Reworking a minibinder against a Sinorhizobium ATP-dependent carboligase

A tryptophan, the only aromatic residue of the site, sits in a loop at one end of the binding surface on this ATP-dependent carboligase from Sinorhizobium. Beyond it, a leucine-rich helix runs beside nonpolar strand residues, with glutamates along the margins. The binder has 64 residues and meets this surface with two helices.

The target sequence, possibly a single domain of the protein, is MNKCKRRASFVILGFEPSIVPGTIGRLLLAARKGEGLGYVGGCGTGWTEDLSRELRQLLEGIATKTPAVDLKGRGPVFTEPLLVAEIAYSAWTEDGKLRHPSLKGIRERADDATIYELNSSAHIQRGHSVHVSRQRGRPTEEASGVTA

The starting binder is PFRMSARTIARIAAVIRRRNGGNAAVTIARLLHFIDFLERINRYFDDADDDDDAYYYRRRRRRN

Structure prediction before any mutation:
Amino acid sequence: MNKCKRRASFVILGFEPSIVPGTIGRLLLAARKGEGLGYVGGCGTGWTEDLSRELRQLLEGIATKTPAVDLKGRGPVFTEPLLVAEIAYSAWTEDGKLRHPSLKGIRERADDATIYELNSSAHIQRGHSVHVSRQRGRPTEEASGVTA
Amino acid sequence: PFRMSARTIARIAAVIRRRNGGNAAVTIARLLHFIDFLERINRYFDDADDDDDAYYYRRRRRRN
């Protein structure tokens, strides 16, 4: 069921316009990555058309020519990284992007500790210490090849 | 819902002010619009979240 959606907060990097004039097609999102930010994809759902139009006007008011992450593209309008989106999502893609994200709130960026953190060193250390995948360690042991 | 801290308001105001050439009246007007929008959008999403929580808990936990 889709009740397994997770929630986390991400910095808003800007938006891609929609084909519907004056609206947003996707919000572009970043997580913390070391001392900076890393792009994690865009969120294209979770708002009404009216909210989309007003949000676009506000984001254009803080537009910047210097994206907060190293993103390439000519369609996006990048913005100062002053806002945080609360996002519900189901998983991460293999390319490190949010799967099925939807908008659940927008707040001012006040406390970076609440922003999702990408942690690539955990992947490396997980290869050494097997504490990690709790789902791997528990249910399968009983389920499987144990021939008593 | 939460209200913006003065520090956060000052950050947003500084960006808005820079983009409009330092015009104080325009800065204030746009800042008030920004704050009003964030309060409204958070209330919109808080109502939806609250409904889900209340619906879950009240339905499950109200059996006496």
């Amino acid at each position: 069921m889709n009740k397994c959606k997770r929630r986390a907060s991400f910095v808003i990097l800007g938006f891609e316009p929609s084909i519907v004039p004056g609206t947003i097609g996707r919000l572009l999102l970043a997580a913390r990555k070391g001392e900076g930010l890393g792009y994690v994809g865009g969120c294209g759902t979770g708002w009404t058309e009216d909210l989309s139009r007003e949000l676009r006007q506000l984001l254009e008011g803080i537009a910047t020519k210097t994206p907060a992450v190293d993103l390439k593209g000519r369609g996006p309008v990048f913005t100062e990284p002053l806002l945080v989106a609360e996002i519900a999502y189901s998983a991460w893609t293999e390319d490190g992007k949010l799967r099925h994200p939807s908008l659940k709130g927008i707040r001012e960026r006040a406390d970076d500790a609440t922003i999702y953190e990408l942690n690539s060193s955990a992947h490396i250390q997980r290869g050494h210490s097997v504490h990690v995948s709790r789902q791997r360690g528990r249910p399968t042991e009983e389920a499987s090849g144990v021939t008593a | 819902p939460f209200r913006m801290s003065a520090r956060t308001i000052a950050r947003i105001a500084a960006v808005i002010r820079r983009r409009n050439g330092g015009n104080a009246a325009v800065t204030i007007a746009r800042l008030l619009h920004f704050i009003d929008f964030l309060e409204r959008i958070n209330r919109y999403f808080d109502d939806a979240d609250d409904d889900d929580d209340a619906y879950y808990y009240r339905r499950r936990r109200r059996r006496n």

All structures and effects on binding here are a model's estimates, and none has been measured. Each step makes one or two replacements in the binder and is compared with the baseline, the best design up to that point.

The first step evaluates p.His33Lys, and the result is predicted to bind about as tightly as the baseline. Position 33 lies on the binder's second helix, where neither histidine nor lysine holds a steady contact with the target. The added positive charge finds no lasting partner, and His33 stays.

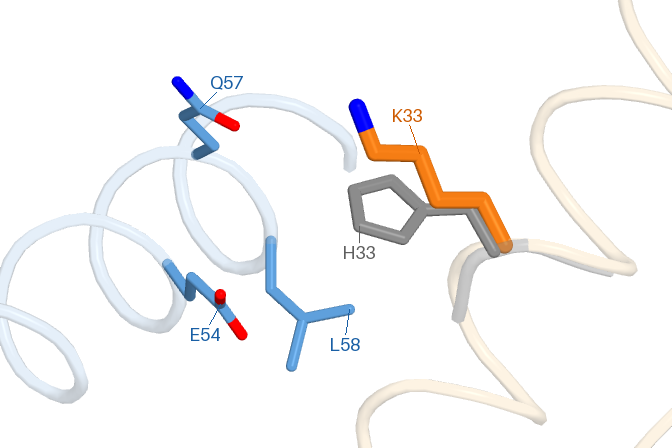
The p.His33Lys replacement near target Glu54, Gln57 and Leu58, with the old side chain in gray, the new one in orange and target residues in blue. These views use one predicted model apiece and draw its polar contacts as dashes; some don't hold up in repeat predictions, and the text doesn't count them.

Given p.Phe34Leu/p.Leu38Asn, the binder is predicted to bind far worse. In the baseline, these second-helix residues cover a nonpolar patch, Phe34 lying against target Leu58, Ile62 and Leu83, and Leu38 against target Leu83 and Ile106. The variant cannot be placed reliably on the target. Shrinking one side chain and making the other polar plausibly undermines that patch, though their shares cannot be separated. Neither is kept.

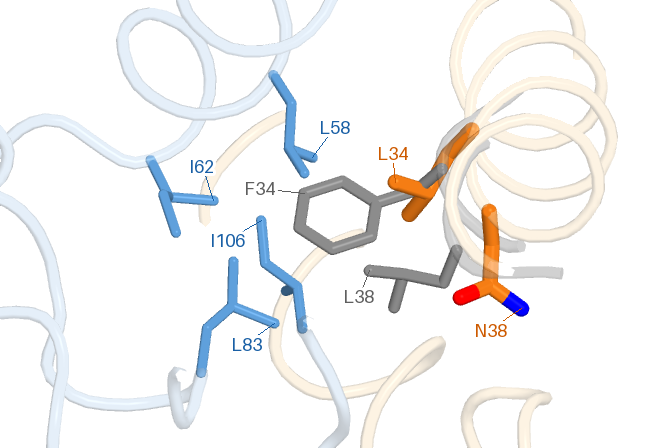
The p.Phe34Leu/p.Leu38Asn replacements with target Leu58, Ile62, Leu83 and Ile106.

The replacement p.Phe45Tyr leaves predicted affinity about unchanged. Farther along the second helix, Phe45 rests on the target strand at Leu103, Lys104 and Gly105. Tyrosine keeps those contacts and adds packing and a hydrogen bond at the backbone of target Gly46. The hydroxyl seems to fit, but its bond may only repay the cost of leaving water. The baseline retains Phe45.

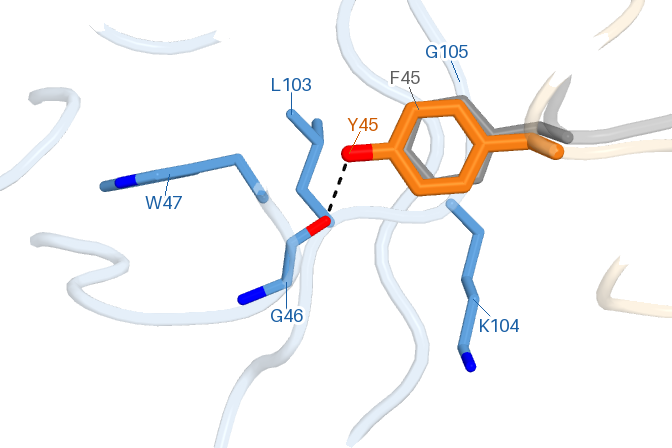
The p.Phe45Tyr replacement with target Gly46, Trp47, Leu103, Lys104 and Gly105.

With p.Ile12Val/p.Arg19Lys under evaluation, the model predicts a tighter binder than the baseline. Both positions are on the first helix. Ile12 only grazes target Leu82, whereas Val12 packs against target Ile62. Arg19 hydrogen-bonds to the backbone of target Glu60, Gly61 and Ala63, which Lys19 merely brushes. Elsewhere, binder Ser5 and Thr8 gain hydrogen bonds to target Glu108, and binder Phe37 loses target Leu55. The smaller side chains may let the helix settle more favorably, but neither can be credited alone. Both enter the baseline.

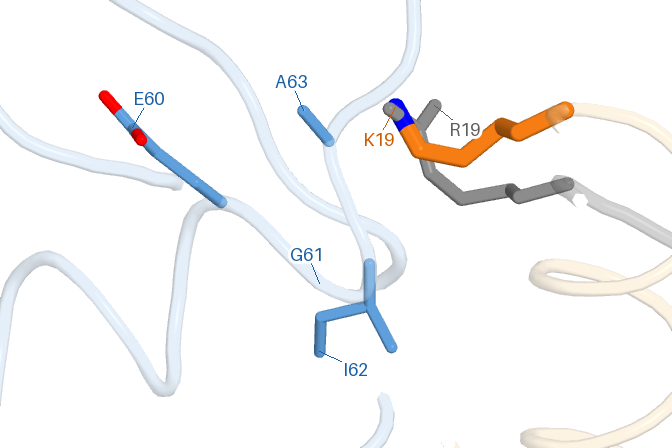
The p.Arg19Lys replacement with target Glu60, Gly61, Ile62 and Ala63.

If the binder receives p.Val15Leu/p.Leu38Val, it is expected to bind far worse. Val15, on the first helix, fits against target Ile62 and Glu80, while Leu38 now meets target Leu58 and Ile106. After the exchange, the model finds no dependable binding arrangement. Both positions remain nonpolar, which suggests a problem of shape: leucine may crowd position 15, valine may fall short at 38, or both. The baseline stands.

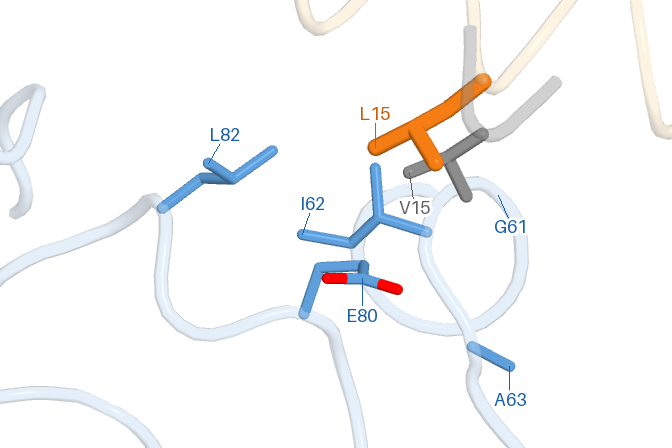
The p.Val15Leu replacement with target Gly61, Ile62, Ala63, Glu80 and Leu82.

The effect of p.Arg7Gly/p.Phe45Ile is a large drop in predicted affinity. Binder position 7, on the first helix, has no steady target contact with either residue. Ile45 still reaches target Leu51 and the Leu103 to Gly105 stretch, but loses the contact Phe45 makes with target Gly46. Binder Ser5 loses a hydrogen bond to target Glu108, while Phe37 regains target Leu55. A branched side chain may cover the strand less well than a flat ring, and glycine may destabilize the helix. Both are dropped.

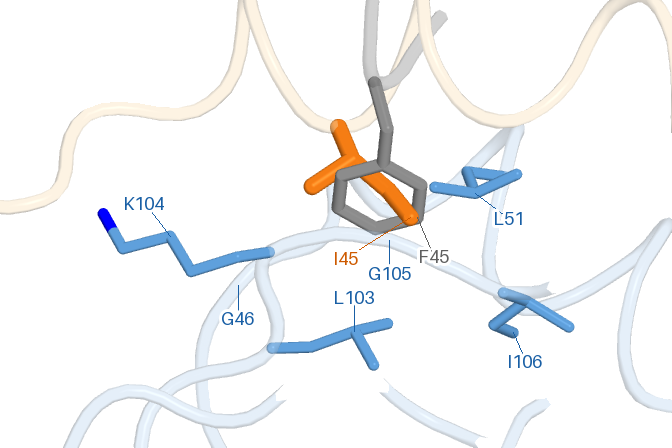
The p.Phe45Ile replacement with target Gly46, Leu51 and Leu103 through Ile106.

This step tests p.Ile16Leu, and the resulting binder is predicted to be looser than the baseline. Ile16, on the first helix, only skims target Gly61, and leucine skims both Gly61 and Ile62. Binder Ser5 again loses a hydrogen bond to target Glu108. A small shift of the helix is possible, but such light contacts do not really explain the loss. Ile16 remains.

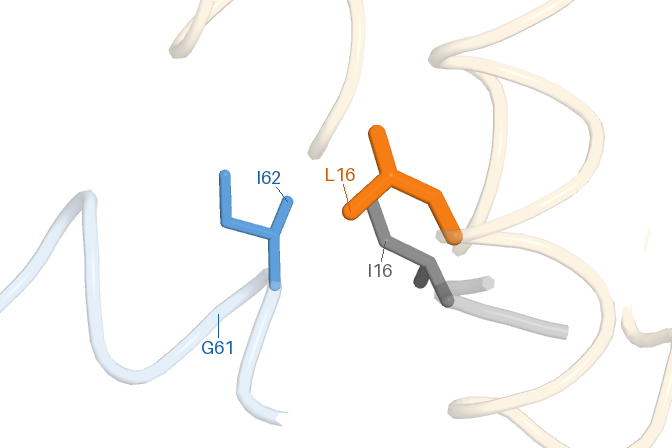
The p.Ile16Leu replacement with target Gly61 and Ile62.

A binder carrying p.Phe45Arg is expected to bind far worse. Arginine gives up the ring's packing on target Gly46, Leu51 and Leu103 to Gly105, and makes only glancing contact with the target's Arg7 and Glu86. The binder shifts, its Tyr44 leaving target Leu51, its Phe37 picking up target Leu51 and Leu55, and its His33 bonding to target Glu54. Because this replacement comes alone, it implicates position 45 directly: a flexible, charged side chain appears unable to stand in for the ring. Phe45 stays.

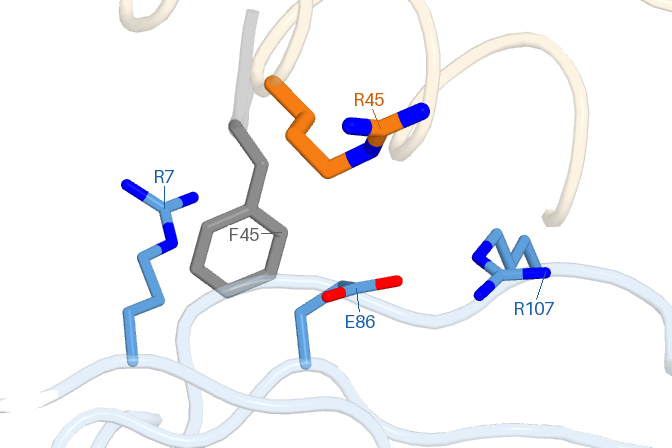
The p.Phe45Arg replacement with target Arg7, Glu86 and Arg107, the old binder overlaid on the new pose.

Introducing p.Val15Lys/p.Lys19Phe lowers predicted affinity sharply. Val15's packing against target Ile62 and Glu80 and Lys19's light touch at the end of the target helix give way to a complex too uncertain to interpret. Lysine might seem a match for Glu80, but it also puts a charge beside nonpolar Ile62, and phenylalanine cannot donate a side-chain hydrogen bond to the nearby backbone. Either could be responsible, and neither is kept.

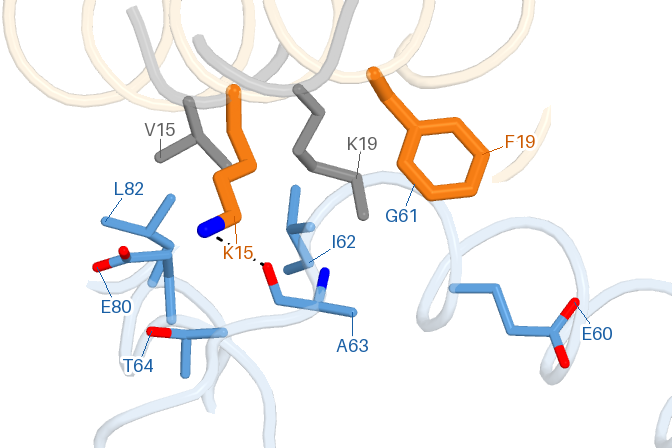
The p.Val15Lys/p.Lys19Phe replacements with target Glu60 through Thr64, Glu80 and Leu82.

Here p.His33Arg is evaluated, giving a binder predicted to be tighter than the baseline. Like histidine, Arg33 has no steady target contact, although binder Lys19 gains a hydrogen bond to the backbone of target Ala63. The contacts at position 33 do not explain the gain, and charge alone is a weak account, since lysine made no clear difference in an earlier baseline. Arg33 is carried forward.

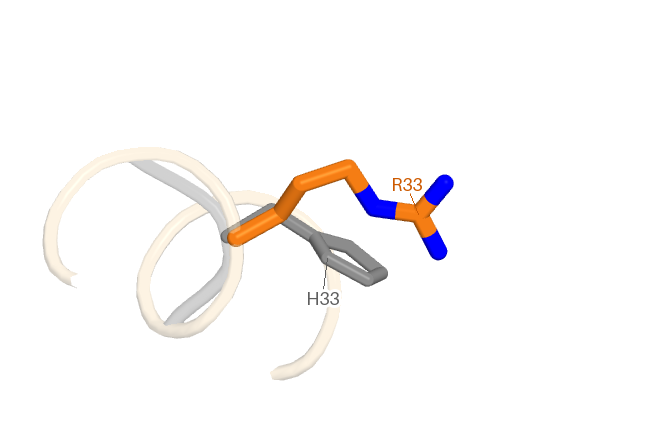
The p.His33Arg replacement, with no target residue close enough to be drawn.

Given p.Ser5Glu/p.Phe45His, the binder is expected to bind far worse. Ser5, in the loop before the first helix, hydrogen-bonds to target Glu108 through both backbone and side chain. Glu5 makes neither bond and brings a like charge close to that glutamate. His45 bonds to the backbone of target Gly46 and Leu103 but loses packing on Leu51 and Gly105. The binder shifts, trading several second-helix contacts for others. Charge repulsion and a smaller, more polar ring are both plausible causes, and the pair is set aside.

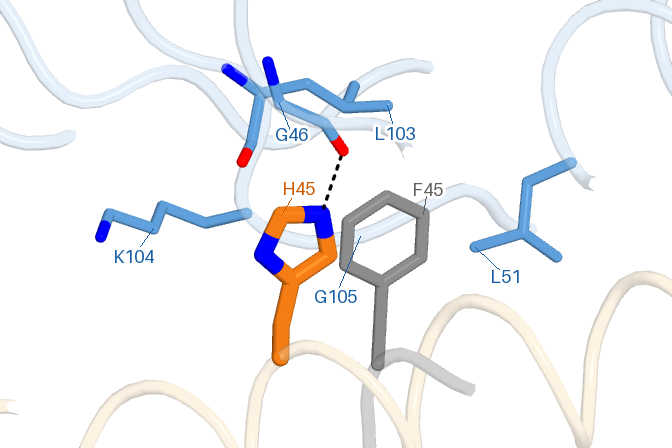
The p.Phe45His replacement with target Gly46, Leu51, Leu103, Lys104 and Gly105.

What p.Arg11Leu/p.Ile41Phe does is reduce predicted affinity by a large margin. On the first helix, Leu11 packs against target Leu82 just as Arg11 does. On the second, Ile41 nestles against target Leu51, Glu54, Leu55 and Leu58, whereas Phe41 keeps only Leu51 of these and turns toward Leu103, Gly105 and Ile106. The binder moves on the target. The ring may be too bulky for this spot, though losing the arginine could also matter. The baseline is unchanged.

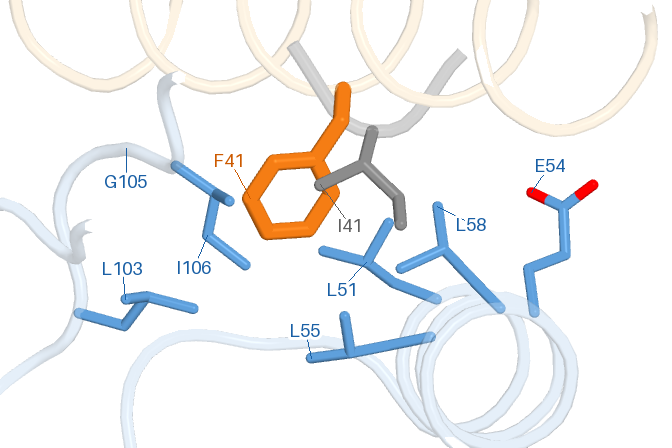
The p.Ile41Phe replacement with target Leu51, Glu54, Leu55, Leu58, Leu103, Gly105 and Ile106.

The pair under evaluation is p.Lys19Tyr/p.Phe34Ala, and it yields a far looser binder in the prediction. In the baseline, Lys19 bonds to the backbone of target Ala63 and Phe34 spans target Leu58, Ile62 and Leu83. The variant has no trustworthy position on the target. Alanine would leave much of that nonpolar patch uncovered, and tyrosine may fit poorly at the helix end. Neither goes forward.

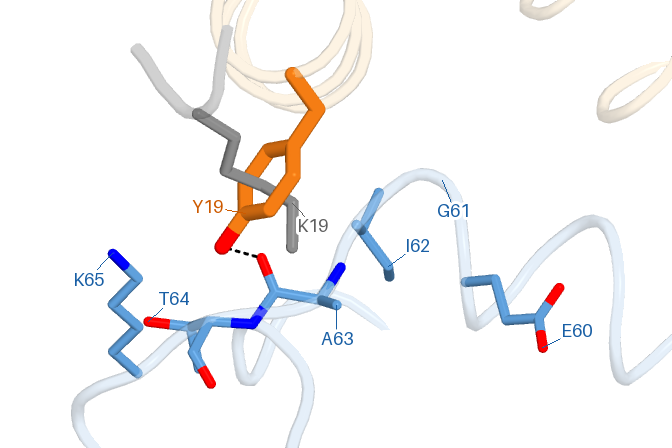
The p.Lys19Tyr replacement with target Glu60 through Lys65.

With p.Met4Leu/p.Phe37Leu, the binder is predicted to bind better. In the opening loop, Leu4 packs against target Glu108, which Met4 only grazes in the baseline. On the second helix, Leu37 meets the same target residues as Phe37, namely Glu54, Gln57 and Leu58. Leucine may sit more comfortably on this partly polar edge, and the firmer loop contact may help, but the gain belongs to the pair. Both join the baseline.

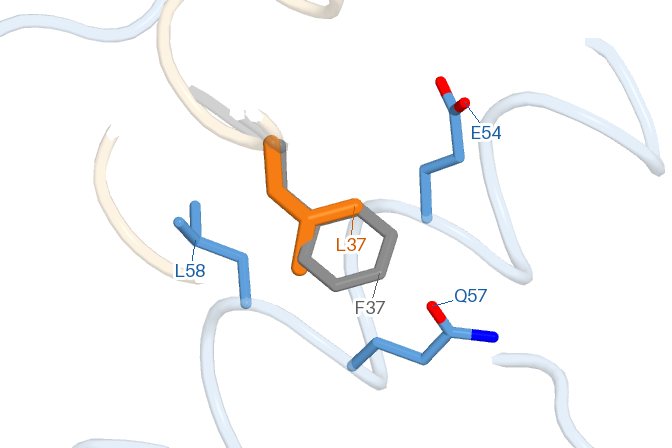
The p.Phe37Leu replacement with target Glu54, Gln57 and Leu58.

The effect of p.Lys19Asn/p.Phe34His is to lower predicted affinity. Asn19 preserves the hydrogen bond to the backbone of target Ala63, but His34 holds only target Leu58, letting go of Ile62 and Leu83. Binder Ser5 and Thr8 also lose their bonds to target Glu108. The smaller, polar ring is the likelier cause, although it is not tested alone. Lys19 and Phe34 remain.

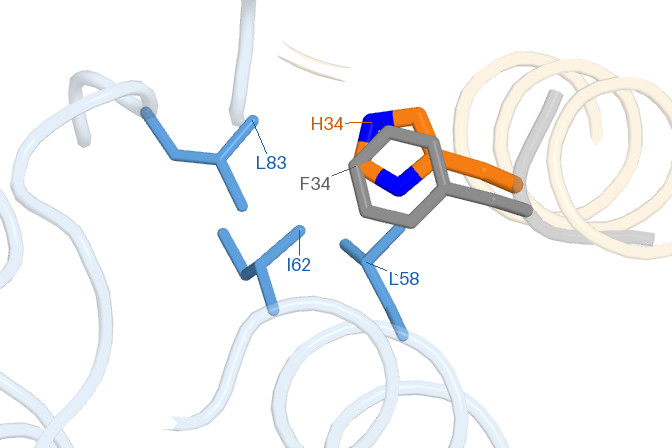
The p.Phe34His replacement with target Leu58, Ile62 and Leu83.

When p.Ala24Pro is evaluated, the binder is predicted to be about as tight as the baseline. Neither residue makes steady contact with the target. Position 24 lies near the start of the second helix, where proline is generally easier to accommodate than in the middle. Ala24 is retained.

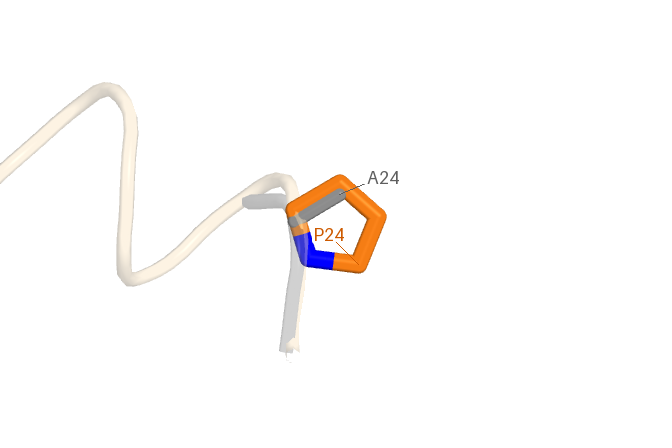
The p.Ala24Pro replacement, with no target residue near enough to be drawn.

If the binder is given p.Leu4Met/p.Phe34Val, it is expected to bind worse. Met4 returns to a glancing contact with target Glu108, and Val34 reaches target Leu58 but not Ile62 or Leu83. Binder Lys19 also loses its bond to target Ala63. Valine appears too short to bridge the patch, though undoing Leu4 may contribute. Both replacements are discarded.

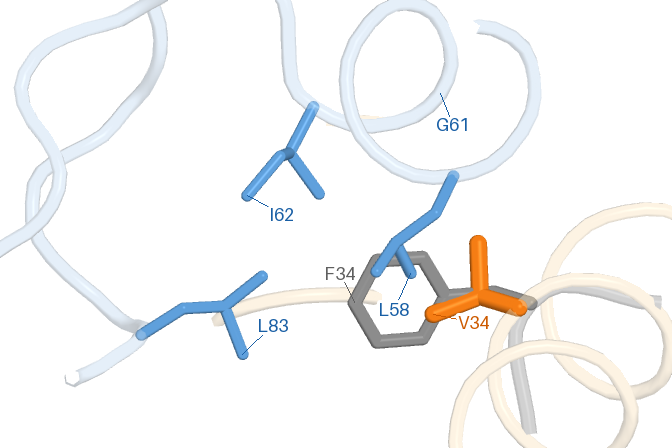
The p.Phe34Val replacement with target Leu58, Gly61, Ile62 and Leu83.

The best design overall carries p.Met4Leu/p.Ile12Val/p.Arg19Lys/p.His33Arg/p.Phe37Leu. It is predicted to bind far better than the starting binder, and its interface is modelled with confidence.

Its sequence is PFRLSARTIARVAAVIRRKNGGNAAVTIARLLRFIDLLERINRYFDDADDDDDAYYYRRRRRRN

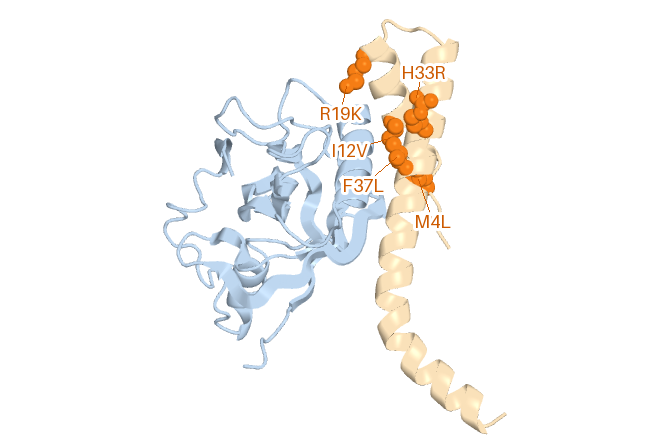
The whole final complex, with the target in pale blue, the binder in pale orange and side chains that differ from the start as orange spheres.

The predictions favor a binder whose second helix lays well-fitted nonpolar side chains along the target's helix and strands. Position 45 wants a flat aromatic ring, phenylalanine or tyrosine, over target Leu103 to Gly105. Position 34 is best served by phenylalanine spanning target Leu58, Ile62 and Leu83. Between them, binder Leu37, Leu38 and Ile41 cover the target helix from Leu51 to Leu58, with Leu38 also reaching Ile106, and on the first helix a compact Val15 suits target Ile62.

Around this core, the favored design has small hydrogen-bond donors, Ser5 and Thr8, at target Glu108, with Leu4 packed alongside, and Lys19 at the backbone of target Ala63. Binder Arg40 pairs with target Glu54, Asn42 bonds to the backbone of target Ile106, and Tyr44 rests on target Thr48 and Leu51, although these three are never varied. Arg33 is favored without any steady contact of its own.

The predictions argue most directly against arginine at 45 and, less strongly, leucine at 16. From paired replacements, and so with less certainty, they also discourage smaller side chains at 34, 38 or 45, more bulk at 15 or 41, aromatic rings at 19, and an acidic residue facing target Glu108.